# Mutating a nanobody against an FMN reductase-like protein

The target is an NADPH-dependent FMN reductase-like domain-containing protein from Sphingomonadales.

Target sequence: MTVIALSARRRSLASFENAYAVAIQLRENTGVDQFVVRTDNPIQPFRVSRCRPHHPESLLALVA

Starting nanobody, numbered sequentially along the chain: QVQLVESGGGLAKPGGSLRLSCVATGTLLSVDTAGWYRQAPGKDRELVAEIEYDGSTNYADSVKGRFTISRDDAKNAVYLQMSDLKSEDTAVYYCNIIETSSRGKARVYFFYWGQGTRVTVSS

Co-folded model of the target and the binder:
Amino acid sequence: MTVIALSARRRSLASFENAYAVAIQLRENTGVDQFVVRTDNPIQPFRVSRCRPHHPESLLALVA
Amino acid sequence: QVQLVESGGGLAKPGGSLRLSCVATGTLLSVDTAGWYRQAPGKDRELVAEIEYDGSTNYADSVKGRFTISRDDAKNAVYLQMSDLKSEDTAVYYCNIIETSSRGKARVYFFYWGQGTRVTVSS
């Protein structure tokens, strides 16, 4: 079902989109580059950091 | 959603050659940098080669003169020609593509990774 699959994808992108939105705001507020990270923690799958991640976490986006 | 599909890995003899391919599914509008990384057992992932939007390349010292990276933006593909293979080249090879765009005053980079293709070099 295209509509159902799109809604599930939108919720997944919204979780990333929430972290991305936070990174944008932090970059604007602080003037410091922000990294959007996929964690290996299922409770907090995404996070925003001023530092480049190390394995096993992976870098998804940089806001500079 | 963009996915990267690697191919071309496998078994090779020392001195042999392999060509790795990485093709993105979906649409990439503004590829900034593409590259290959590798991870051998018990070691950290390391950069092997990268190629920027203007064709500028960077290679790890251990592969200079033996490996060549190239890109084909029309196909959203990046390639690694591996020649004069050595046992030290044994690793899982990962494709990386960095897409860039502007959002307000910020510059945003998106990082896409493949699942990896195994290369084994043994006699």

Every structure and binding effect described here is computed rather than measured.

## CDR3 and the target's helical surface

The first variant changes Ser101 to Ile in CDR3, the binder's third variable loop, where the serine has no stable contact with the target. The prediction is that binding goes up. Ile101 just grazes the target's Tyr20, so it may add a little hydrophobic cover to that ring, though so light a touch is a thin explanation. This variant becomes the running best.

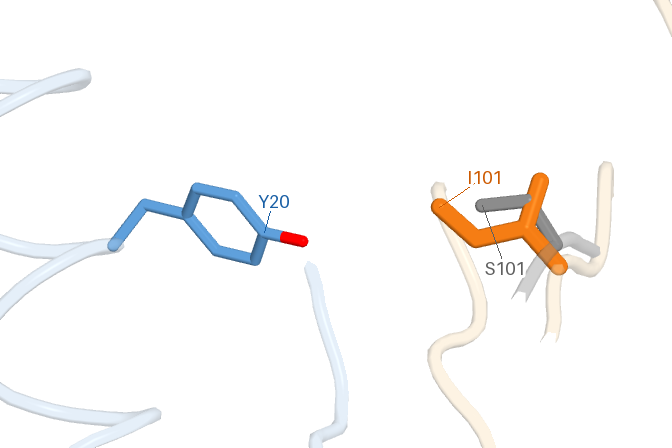
Ser101 to Ile near target Tyr20, with the old side chain in gray, the new one in orange and the target in blue. Only one of the repeated predictions is pictured each time, with dashes for its possible hydrogen bonds; the text follows the consensus of the predictions, so the two can differ.

Next comes Phe110 to Leu. The binder's phenylalanine rests against the target's helical residues Phe16 and Tyr20 and its strand residue Ala61. The resulting complex is likely looser than with the running best. Leu110 only brushes those residues and target Leu60, and the binder's Phe111 loses its contact with target Leu62. Leucine is hydrophobic too, but it probably cannot fill the space of a broad, flat ring. Phe110 stays.

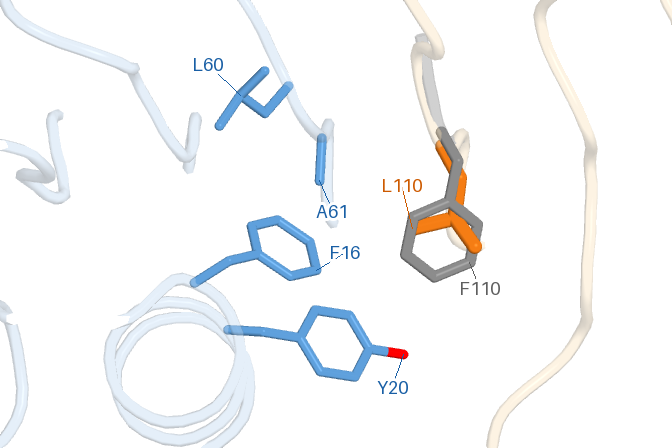
Phe110 to Leu, with target Phe16, Tyr20, Leu60 and Ala61.

Ala106 to Leu enlarges a CDR3 residue that only skims the target's Val63 and Ala64. The computed effect on binding is favorable. Leu106 settles against Val63 and reaches Ile24, Arg27 and Glu28 on the target's helical surface. The longer side chain seems to bridge helix and strand, and even charged residues offer it nonpolar surface along their carbon stems. Leu106 joins Ile101 in the running best.

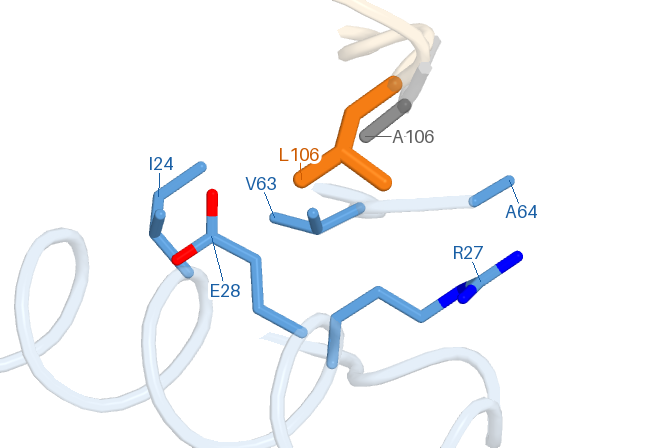
Ala106 to Leu, with target Ile24, Arg27, Glu28, Val63 and Ala64.

## Along the target's last strand

Arg107 to Met alters a binder residue whose backbone forms a hydrogen bond with the backbone of target Ala64. Here the call is that predicted binding drops sharply, and the binder can no longer be placed reliably on the target. Methionine could in principle make the same backbone bond, so the contacts do not explain the loss. The arginine is kept.

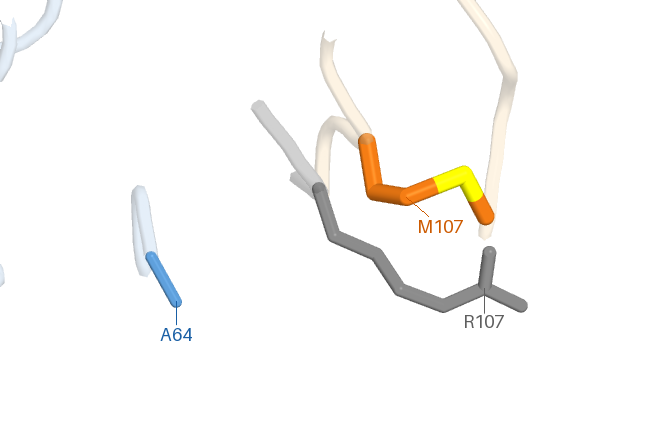
Arg107 to Met near target Ala64, with the variant laid onto the earlier design's pose.

The binder's Val108 sits against the target's Tyr20 and Val63. With Val108 to Tyr, the complex is likely looser than with the running best. The binder is modelled in a different pose, where Tyr108 lies against target Val22 and Gln25. A plausible reading is that the large ring does not fit the space valine occupies between helix and strand. The mutation is dropped.

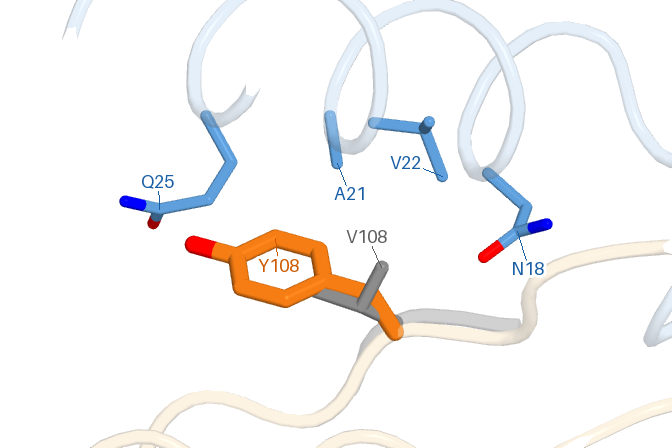
Val108 to Tyr, with the old binder laid onto the new pose and target Asn18, Ala21, Val22 and Gln25 drawn.

Phe110 to Asn puts a small polar amide in place of the binder ring that meets target Phe16, Tyr20 and Ala61. The predicted effect is strongly unfavorable, and no dependable binding arrangement emerges. Leucine here gives up the ring, while asparagine gives up hydrophobic character as well, which may be why it fares worse. The running best is unchanged.

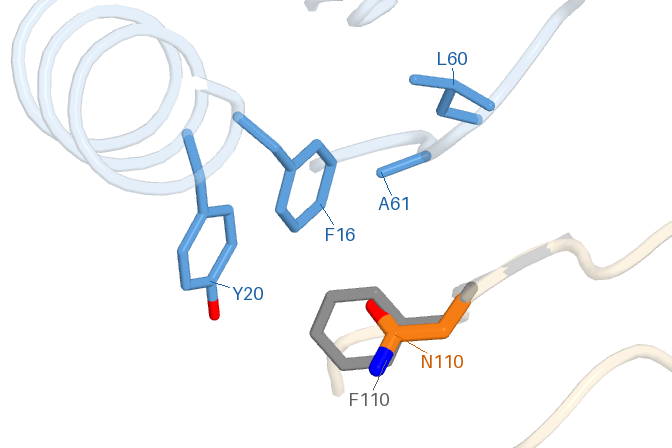
Phe110 to Asn, laid onto the earlier design's pose among target Phe16, Tyr20, Leu60 and Ala61.

Arg107 to Glu reverses the charge on the binder residue whose backbone pairs with target Ala64. Computed binding is far down. The binder adopts another pose, in which Glu107 has no lasting contact with the target. Both glutamate and methionine remove a positive charge, which may matter, although the arginine shows no salt bridge to the target. Arg107 remains.

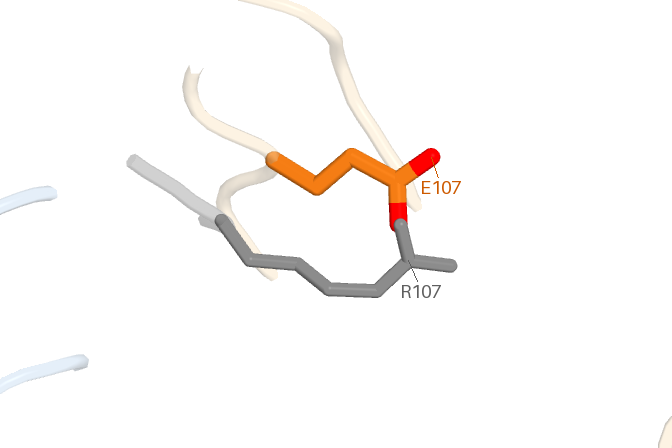
Arg107 to Glu, with the old binder laid onto the new pose and no target residue close enough to draw.

The binder's Phe111 lies along the target strand from Leu59 through Leu62 and makes a backbone hydrogen bond with Leu60. With Phe111 to Thr, the complex is likely much looser than with the running best, and its geometry is left uncertain. Threonine generally suits strands, but it is small and partly polar, and probably leaves this leucine-rich surface uncovered. The variant is set aside.

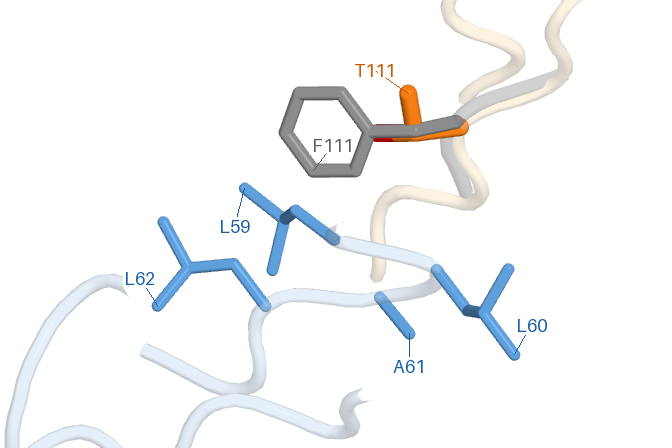
Phe111 to Thr, laid onto the earlier design's pose beside target Leu59, Leu60, Ala61 and Leu62.

Tyr109 to His trades one ring for another at a binder position that leans on target Leu62 and shares a backbone hydrogen bond with it. The predicted effect is about neutral. His109 keeps both interactions, although the binder's Phe111 loses its own contact with Leu62. The smaller ring appears to do much of tyrosine's job, but with no clear gain the running best keeps Tyr109.

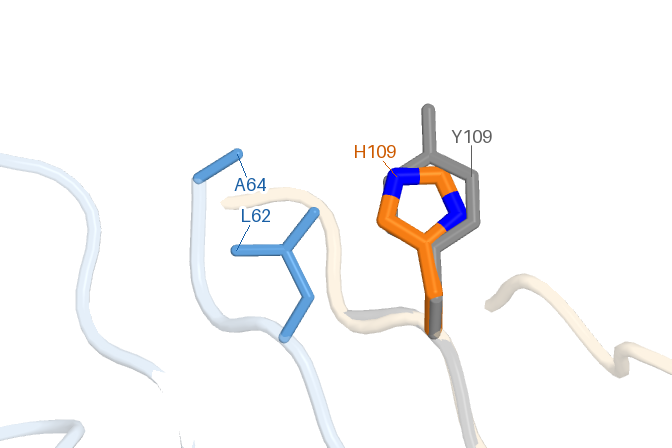
Tyr109 to His, with target Leu62 and Ala64.

Phe111 to Leu keeps a hydrophobic side chain where the binder's ring covers target Leu59 through Leu62. Predicted binding falls steeply, with no trustworthy placement of the binder. Taken with the threonine result, this suggests that being nonpolar is not enough and that the position needs the size or flat face of phenylalanine. Phe111 is retained.

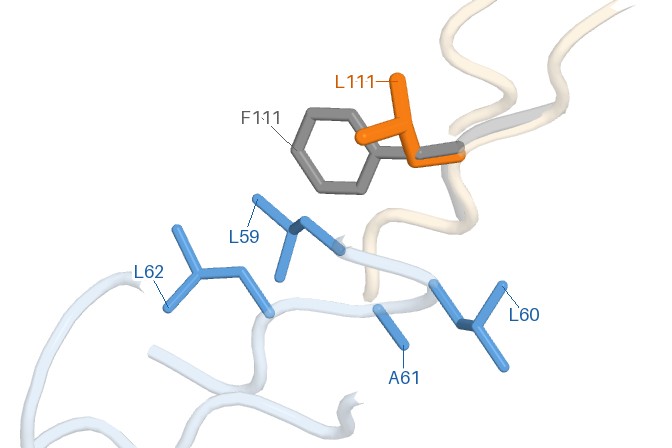
Phe111 to Leu, laid onto the earlier design's pose beside target Leu59, Leu60, Ala61 and Leu62.

Arg107 to Ile brings a branched, hydrophobic side chain to the binder's backbone link with target Ala64. The complex is likely far looser than with the running best, and the prediction settles on no clear pose. Isoleucine favors extended backbones, so a liking for strand geometry does not seem to replace whatever arginine supplies. The mutation is not carried forward.

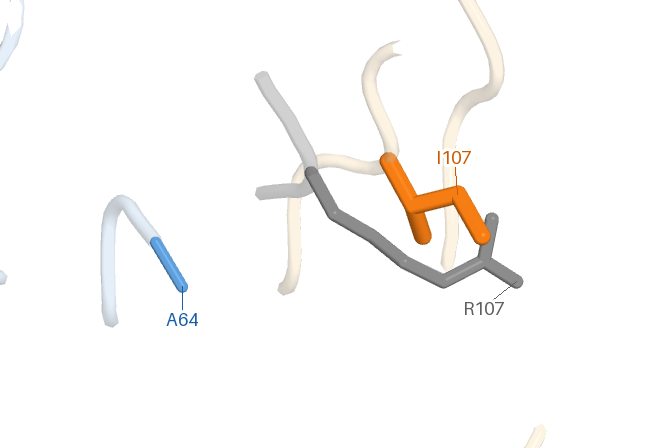
Arg107 to Ile near target Ala64, with the variant laid onto the earlier design's pose.

## The CDR1 loop

Ser30 to Ile falls in the binder's first variable loop, where the serine makes no consistent contact with the target. The computed effect on binding is favorable. Ile30 makes no such contact either, so the interface offers no explanation, and an indirect effect on loop shape is only a guess. The running best now carries Ile30, Ile101 and Leu106.

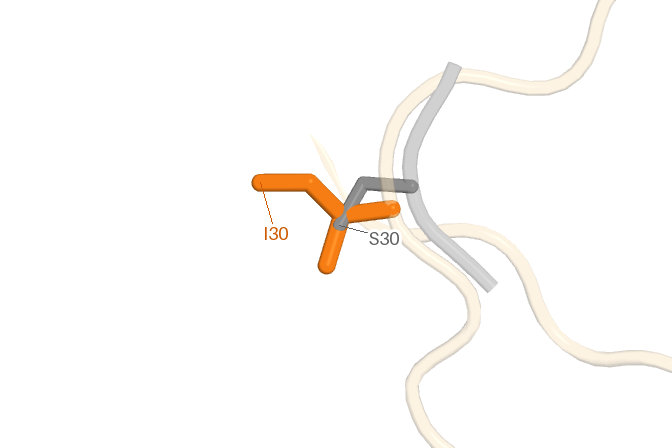
Ser30 to Ile, with no target residue close enough to draw.

## CDR3 opposite target Leu62 to Ala64

Tyr109 to His is now made on the binder that includes Ile30. The tyrosine still rests on target Leu62 and bonds to its backbone. This time predicted binding is down. As before, His109 preserves both interactions while the binder's Phe111 loses touch with Leu62. That loss may carry a cost, but it occurs in both histidine variants and cannot explain why their outcomes differ. Tyr109 stays.

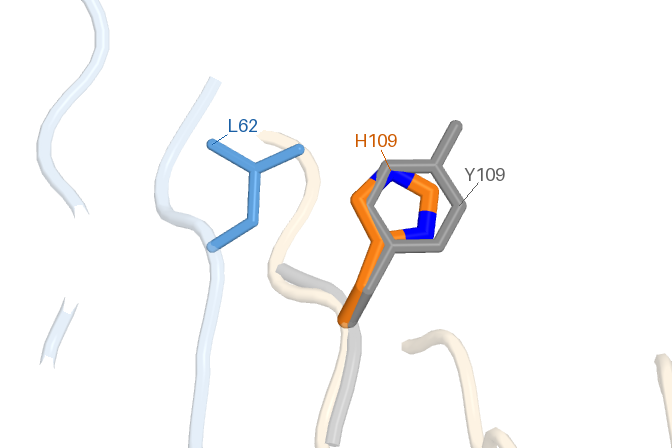
Tyr109 to His, with target Leu62.

In the running best, the binder's Leu106 lies against target Ile24, Arg27 and Val63. With Leu106 to Arg, the complex is likely looser. Arg106 still contacts Arg27 and Val63 and forms a salt bridge with target Glu28, but it loses Ile24 and brings its positive charge close to that of Arg27. Repulsion and lost hydrophobic contact probably outweigh the new ion pair, and the leucine is kept.

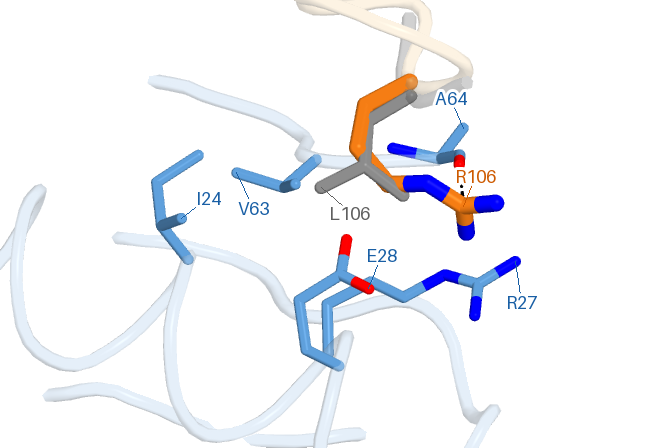
Leu106 to Arg, with target Ile24, Arg27, Glu28, Val63 and Ala64.

Val108 to Asp places a negative charge where the binder's valine meets target Tyr20 and Val63. The predicted effect is strongly unfavorable, and no convincing bound structure results. Aspartate is close to valine in size, so the likely problem is the cost of taking a charge out of water and into a nonpolar site. Together with the tyrosine variant, this points to a need for a side chain that is both compact and hydrophobic. Val108 remains.

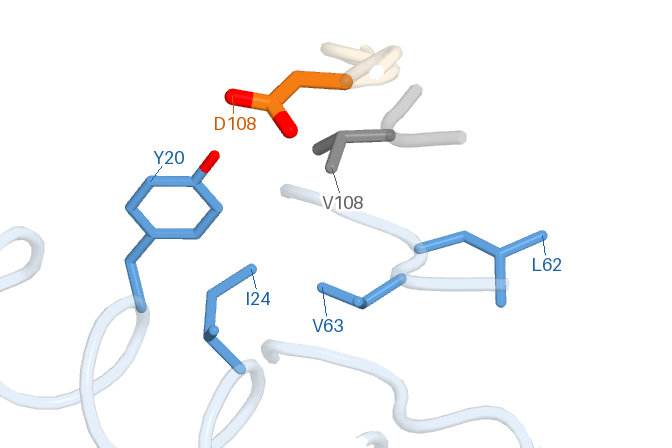
Val108 to Asp, laid onto the earlier design's pose among target Tyr20, Ile24, Leu62 and Val63.

Arg107 to Gly removes the side chain from the binder residue that bonds to the backbone of target Ala64. Computed binding is sharply down. The pose changes, leaving Gly107 in faint contact with target Asn18. Glycine may make the loop too flexible, but that would not account for methionine, glutamate and isoleucine. What they all lack is arginine's positively charged head group, whose role the contacts do not reveal. The running best stands.

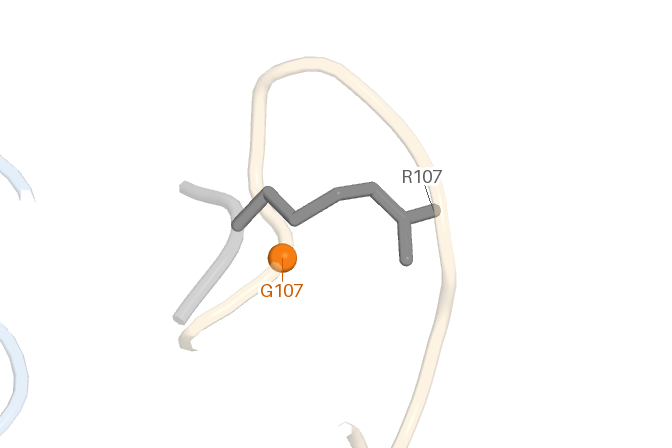
Arg107 to Gly, with the old binder laid onto the new pose and no target residue close enough to draw.

## The whole interface

The best design overall combines Ser30 to Ile, Ser101 to Ile and Ala106 to Leu. It is predicted to bind far better than the starting nanobody, and its interface is modelled with confidence.

Final sequence: QVQLVESGGGLAKPGGSLRLSCVATGTLLIVDTAGWYRQAPGKDRELVAEIEYDGSTNYADSVKGRFTISRDDAKNAVYLQMSDLKSEDTAVYYCNIIETISRGKLRVYFFYWGQGTRVTVSS

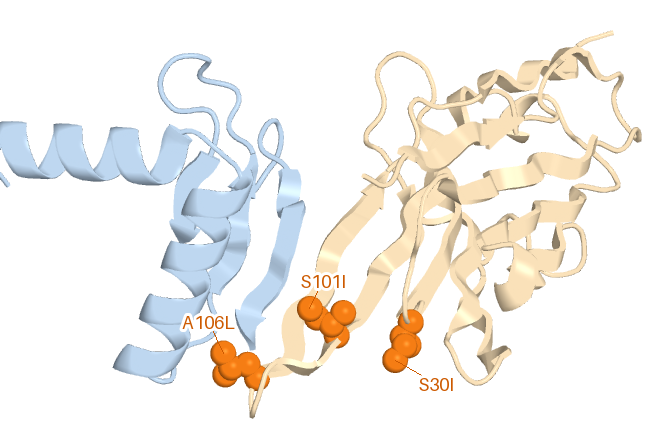
The final complex, with the target in pale blue, the binder in pale orange and the side chains that differ from the start as orange spheres.

The predictions favor a binder whose CDR3 runs alongside the target's last strand, with backbone hydrogen bonds from binder Arg107, Tyr109 and Phe111 to target Ala64, Leu62 and Leu60, respectively. The alternating binder residues Leu106, Val108 and Phe110 connect that strand to the target's helical surface, and binder Arg103, which no variant tests, rests against target Ile24.

On the binder, the favored side chains are phenylalanine rings at 110 and 111, a compact hydrophobic residue at 108, and a longer one such as leucine at 106. Tyrosine is the safer choice at 109, where histidine at best breaks even. Arginine at 107 is strongly preferred over every replacement tried, even though its only evident bond to the target is through the backbone. Isoleucine at 30 and 101 also improves predicted binding, with little or no direct contact.

The predictions argue against shrinking either phenylalanine, putting a bulky ring or a negative charge at 108, replacing Arg107, or setting a positive charge at 106 beside the target's Arg27.